# Design review of an antibody Fv against antibiotic biosynthesis monooxygenase

The target was antibiotic biosynthesis monooxygenase from an Acidobacteriota bacterium.

Target sequence: MFIVLYRWRVNSNLEQQFIENWLARTTYFLEKYDSLGSRLHRGSDGIWYSYAQWKSAEQREEAFESELNKISEARQKMQEAIEESLPEIQLETVSDFLILP

Starting Fv, numbered sequentially along each chain: VH: QVQLQESGPGLVKPSETLSLTCTVSGYSSSSLYTDGWIRQPPGKGLEWIGSIFSNGIAFYNPSLKTRVTISVDTSKNQFSLKLSSVTAADTAVYYCARISLLNMIRRDEDSEPSDIWGQGTMVTVSS VL: QSALTQPPSASGSPGQSVTISCTGTSSDIGNYYGVSWYQQHPGKAPKLMIYEVSKRPSGVPDRFSGSKSGNTASLTVSGLQAEDEADYYCSSQGRYIRLVFGGGTKLTVL

All structures and binding outcomes here were predicted by computation, and none was measured.

## Heavy F53->Q

The variant with heavy F53->Q was predicted to bind worse than its parent, the starting design. In CDR-H2, the phenylalanine had rested against target L23, A24 and T27, a largely nonpolar helical patch. Glutamine probably suited that surface poorly, although the variant could not be placed reliably on the target, so its contacts were unknown. Heavy F53 was retained.

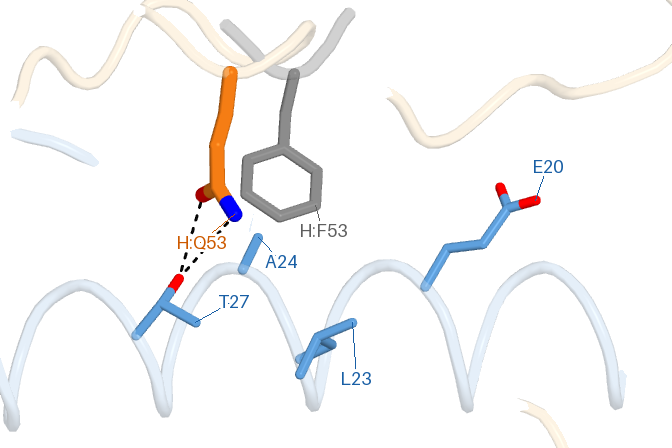
Heavy F53->Q beside target E20, L23, A24 and T27, with the old side chain in gray, the new one in orange and target residues in blue. In every panel, a dashed line is a polar contact in that particular model; the description keeps to bonds found in a majority of the models.

## Heavy N55->F

Heavy N55->F ranked lower than the parent. This CDR-H2 asparagine had only grazed target N21, A24, E73 and A74, yet with phenylalanine no dependable binding arrangement emerged. A bulky nonpolar ring may have been hard to accommodate among those partly polar neighbors. The mutation was dropped.

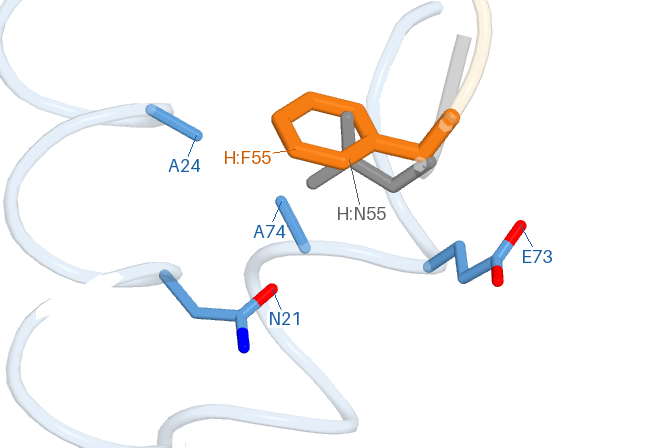
Heavy N55->F with target N21, A24, E73 and A74.

## Heavy S31->F and S54->K, light Y96->G and I97->L

Together, heavy S31->F, heavy S54->K, light Y96->G and light I97->L were expected to enhance affinity. In CDR-H2, heavy S54 had hardly reached target E20, whereas the longer, positively charged lysine formed a salt bridge with it.

The other changes were subtle. Heavy position 31 in CDR-H1 brushed target Q16 both before and after, as light position 97 in CDR-L3 did target T27. Light G96 came into faint contact with target L30, where the tyrosine had had no consistent partner. The salt bridge was a plausible explanation, but no variant isolated it. All four mutations entered the new parent.

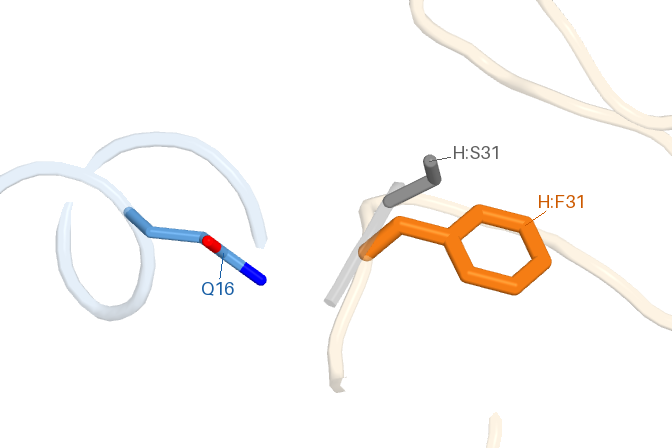
Heavy S31->F with target Q16.

## Heavy P113->D

With heavy P113->D, the variant came out ahead in the prediction and became the parent. Neither proline nor aspartate at this CDR-H3 position held a contact with the target, so the contacts did not explain the gain. Replacing proline may have allowed the loop a more suitable shape.

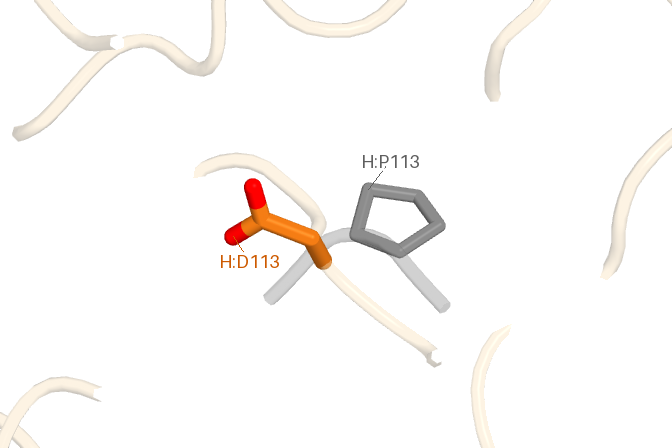
Heavy P113->D, with no target residue near enough to draw.

## Heavy F53->Y

Heavy F53->Y was predicted to bind far more weakly. The parent's ring lay against target L23, A24 and T27, but the tyrosine variant had no trustworthy placement. Tyrosine adds only a hydroxyl, so this result and the earlier glutamine suggested a snug site intolerant of polar groups. The parent kept phenylalanine.

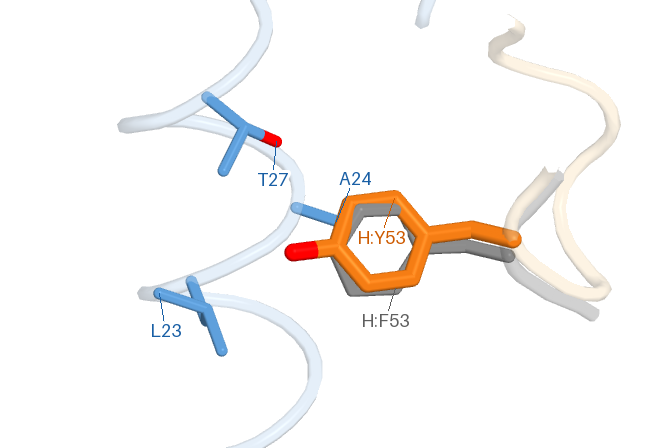
Heavy F53->Y with target L23, A24 and T27.

## Heavy F31->L

The mutation heavy F31->L was expected to reduce affinity and was not kept. In the current parent, the phenylalanine had settled against target Q16 and I19. Leucine exchanged that packing for a backbone hydrogen bond to target Q16. Heavy L32 also lost its contact with target L23, and heavy I57 with target Y28, suggesting that the larger ring helped seat the surrounding interface.

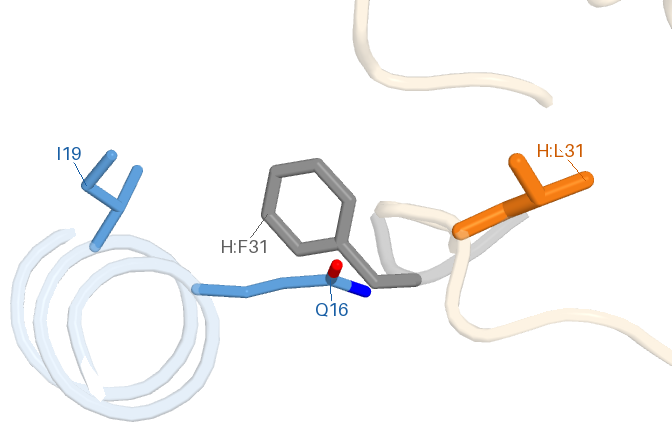
Heavy F31->L with target Q16 and I19.

## Light Q93->R

Light Q93->R was predicted to bind more tightly. Neither side chain at this CDR-L3 position engaged the target consistently, but new contacts appeared elsewhere. Light Y32 in CDR-L1 packed against target P101, while light R95 gained a hydrogen bond to the backbone of target L30 and a salt bridge with target D34. The new arginine probably acted indirectly, by repositioning the light-chain loops. This variant became the parent.

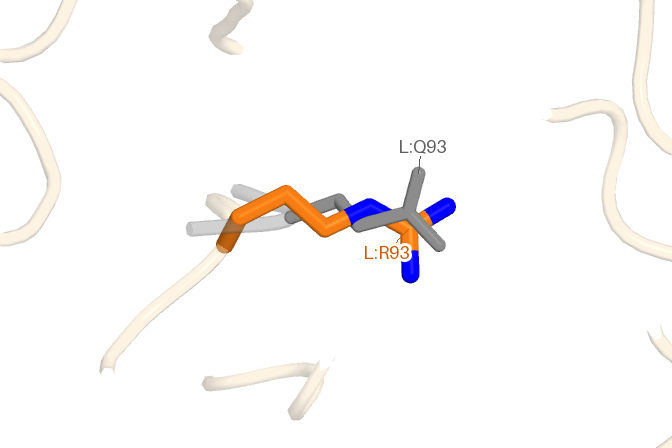
Light Q93->R, with no target residue within drawing range.

## Heavy M104->I

Heavy M104->I ranked about level with the parent. Neither methionine nor the branched isoleucine made a lasting target contact from this CDR-H3 position, consistent with a neutral exchange. Methionine stayed.

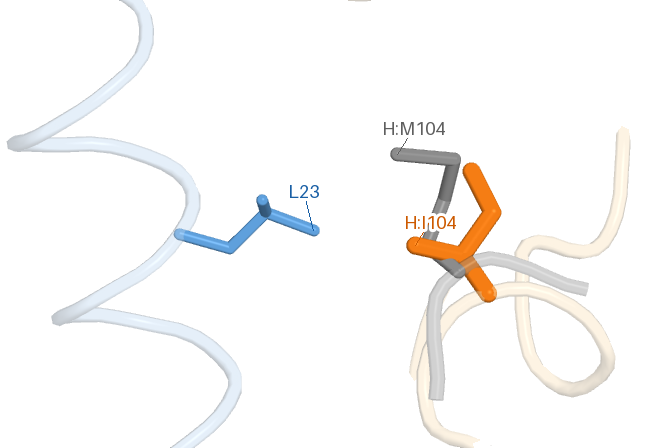
Heavy M104->I with target L23.

## Heavy L32->T, N55->Q and F59->L, light R95->K

The combination of heavy L32->T, heavy N55->Q, heavy F59->L and light R95->K came out far behind in the prediction. Heavy L32 had packed against target E20 and L23, while the smaller threonine merely skimmed E20. Heavy N55 by now hydrogen-bonded to target N21 and lay against E73 and A74. Glutamine preserved that bond and packed against target N21 and E73, but left A74. Heavy L59 kept the phenylalanine's contact with target E31 and lost T27.

Light K95 retained none of the arginine's interactions with target L30 and D34, suggesting that charge alone might not replace arginine's broad hydrogen-bonding group. The Fv also shifted, and packing was lost between heavy F31 and target Q16 and I19, and between heavy K54 and target E20. No single mutation could be blamed, and none was carried forward.

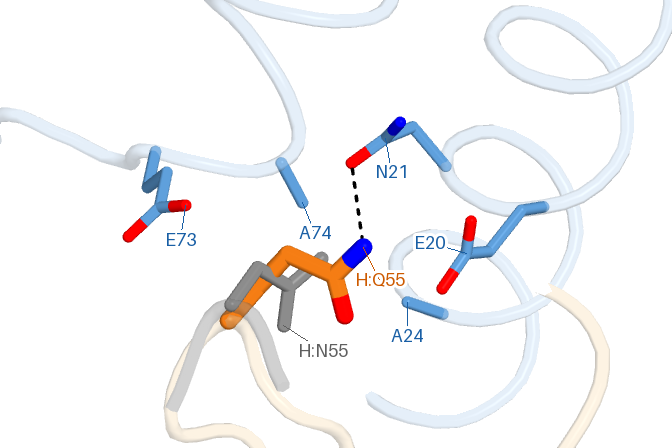
Heavy N55->Q with target E20, N21, A24, E73 and A74.

## Heavy F31->M, I57->F and I105->K, light R95->G

A variant carrying heavy F31->M, heavy I57->F, heavy I105->K and light R95->G was predicted to bind much worse. Heavy M31 made a backbone hydrogen bond to target Q16 in place of the ring's packing against Q16 and I19. Heavy I57 had nestled among target A24, Y28 and I71, whereas the bulkier phenylalanine met T27 and Y28. Heavy K105 lost the isoleucine's marginal contact with target I19.

Without a side chain, light G95 gave up the hydrogen bond to target L30 and the salt bridge with D34, and only brushed L30. The Fv moved on the target, and heavy L32, heavy N55 and light Y32 lost interactions with target L23, N21 and P101, respectively. The individual effects could not be separated, and the parent was unchanged.

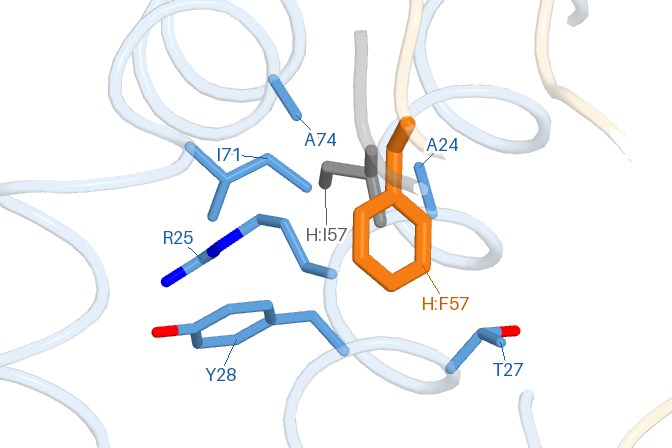
Heavy I57->F with target A24, R25, T27, Y28, I71 and A74.

## Heavy F59->H

Heavy F59->H was expected to reduce affinity sharply. Histidine still lay against target T27 and E31, as the CDR-H2 phenylalanine had, but heavy F31 lost its packing with target I19, and light L97 with target L23. The local contacts did not explain so large a drop, though a smaller, more polar ring may have supported the interface less well. Phenylalanine was retained.

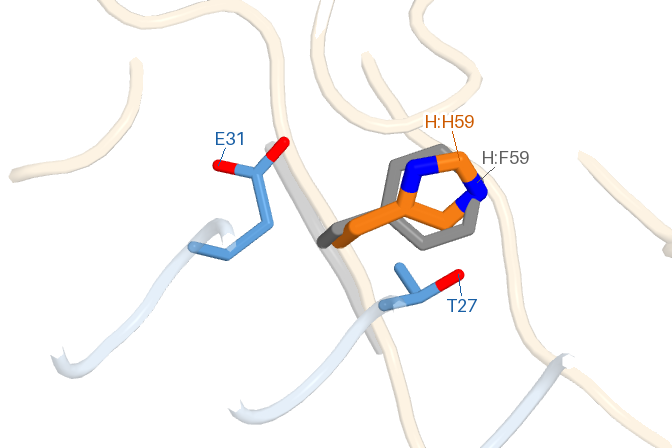
Heavy F59->H with target T27 and E31.

## Heavy R106->I

Predicted binding was essentially unchanged by heavy R106->I. This CDR-H3 position had no stable target contact with either side chain, which may be why removing its charge mattered little. The parent kept arginine.

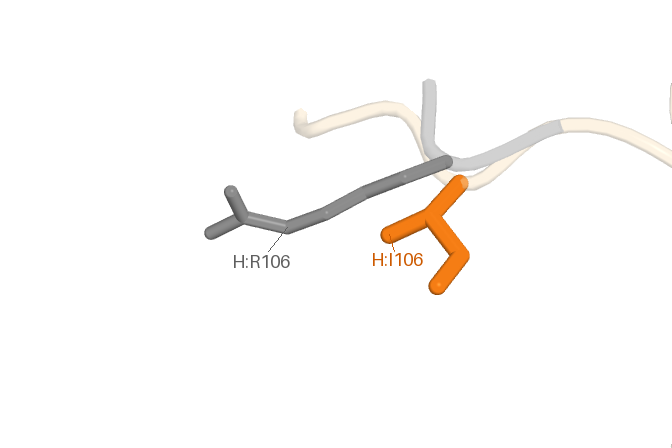
Heavy R106->I, with no target residue close enough to show.

## Heavy F31->H, I57->T, I99->L and L102->P

The heavy-chain set F31->H, I57->T, I99->L and L102->P ranked lower than the parent. Heavy H31 only grazed target Q16 and E20, where phenylalanine had packed against Q16 and I19. The smaller, more polar heavy T57 held target A24 and Y28 but lost I71, and heavy L32 no longer packed against target L23. Heavy positions 99 and 102 had no persistent target contact before or after. Reduced nonpolar packing was a possible cause, as was an effect of proline on CDR-H3. The set was discarded.

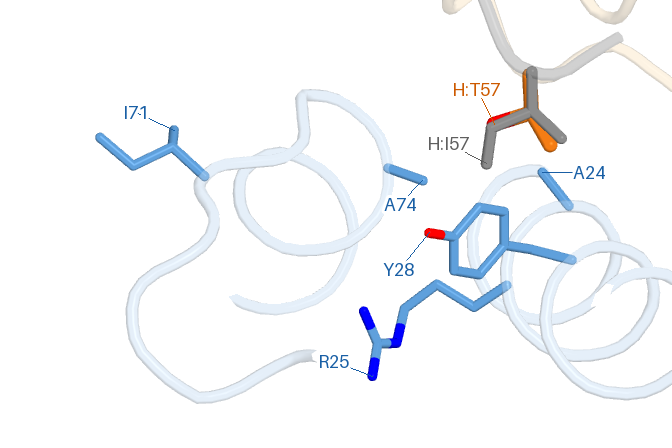
Heavy I57->T with target A24, R25, Y28, I71 and A74.

## Heavy F31->N, K54->Y, I57->V and D110->N

With heavy F31->N, K54->Y, I57->V and D110->N, the Fv was predicted to bind more weakly. Heavy N31 lost the packing against target Q16 and I19, and uncharged heavy Y54 lost the salt bridge and packing with target E20. Both were left just touching E20. Heavy V57 preserved the contacts with target A24, Y28 and I71, while heavy position 110 remained without a regular partner. Heavy L32 and light L97 both lost their packing against target L23. The contacts pointed toward heavy positions 31 and 54 without isolating either, and the parent stood.

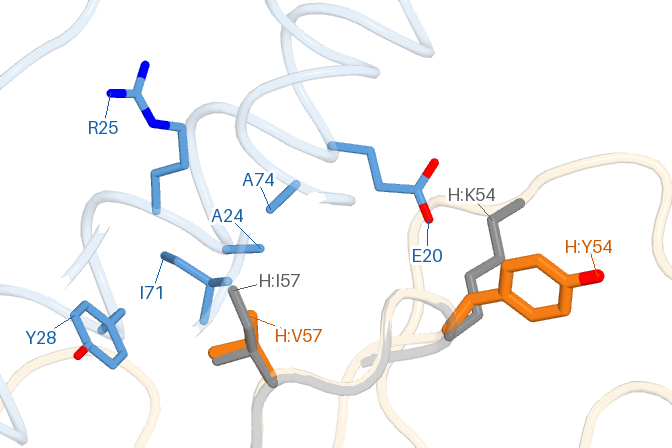
Heavy I57->V and K54->Y with target E20, A24, R25, Y28, I71 and A74.

## Heavy S111->Y

Heavy S111->Y came out roughly even in the prediction and was not adopted. Despite its size, tyrosine found no steady target partner from this CDR-H3 position, and neither had serine.

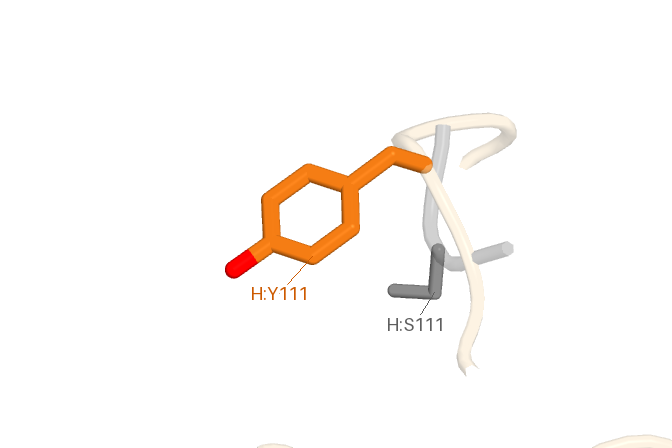
Heavy S111->Y, with no target residue near enough to appear.

## The final design

The best design was the parent established by light Q93->R, which also carried heavy S31->F, S54->K and P113->D and light Y96->G and I97->L. It ranked far higher than the starting Fv, and its interface was predicted with confidence.

Final sequence: VH: QVQLQESGPGLVKPSETLSLTCTVSGYSSSFLYTDGWIRQPPGKGLEWIGSIFKNGIAFYNPSLKTRVTISVDTSKNQFSLKLSSVTAADTAVYYCARISLLNMIRRDEDSEDSDIWGQGTMVTVSS VL: QSALTQPPSASGSPGQSVTISCTGTSSDIGNYYGVSWYQQHPGKAPKLMIYEVSKRPSGVPDRFSGSKSGNTASLTVSGLQAEDEADYYCSSRGRGLRLVFGGGTKLTVL

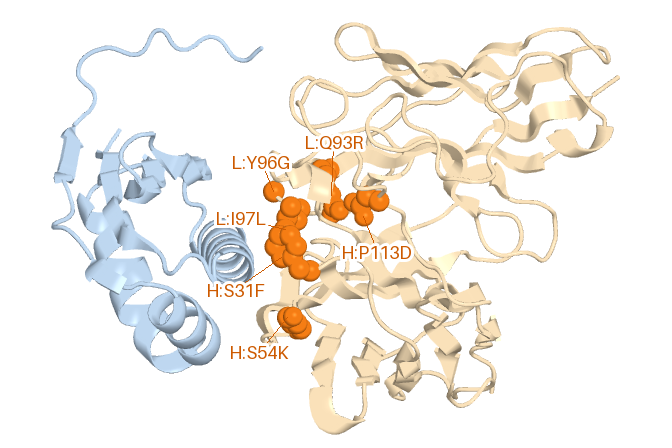
The whole final complex, with the target in pale blue, the Fv in pale orange and side chains that differ from the start as orange spheres.

## What the predictions favored

The predictions favored nonpolar packing along the target's helical surface. Phenylalanine was preferred at heavy 31 against target Q16 and I19, at heavy 53 against target L23, A24 and T27, and at heavy 59 against target T27 and E31. Single mutations supported each preference. Aliphatic side chains filled out this surface, with heavy L32 and light L97 against target L23, and heavy I57 against target A24, Y28 and I71. Light Y32 added packing against target P101.

Around that core, the favored design paired positive side chains with acids: heavy K54 with target E20, light R98 with target E31, and light R95 with target D34 as well as the L30 backbone. None of these binder positions was mutated alone. A small amide at heavy 55 supplied a hydrogen bond to target N21.

The predictions argued against polar groups at heavy 53, histidine at heavy 59, phenylalanine at heavy 55 and leucine at heavy 31. Less directly, they argued against replacing heavy K54 or light R95. The mutations at heavy 104, 106 and 111 made little difference, but heavy D113 and light R93 were both favored without steady target contacts of their own, so loop positions outside the contact surface also deserved attention.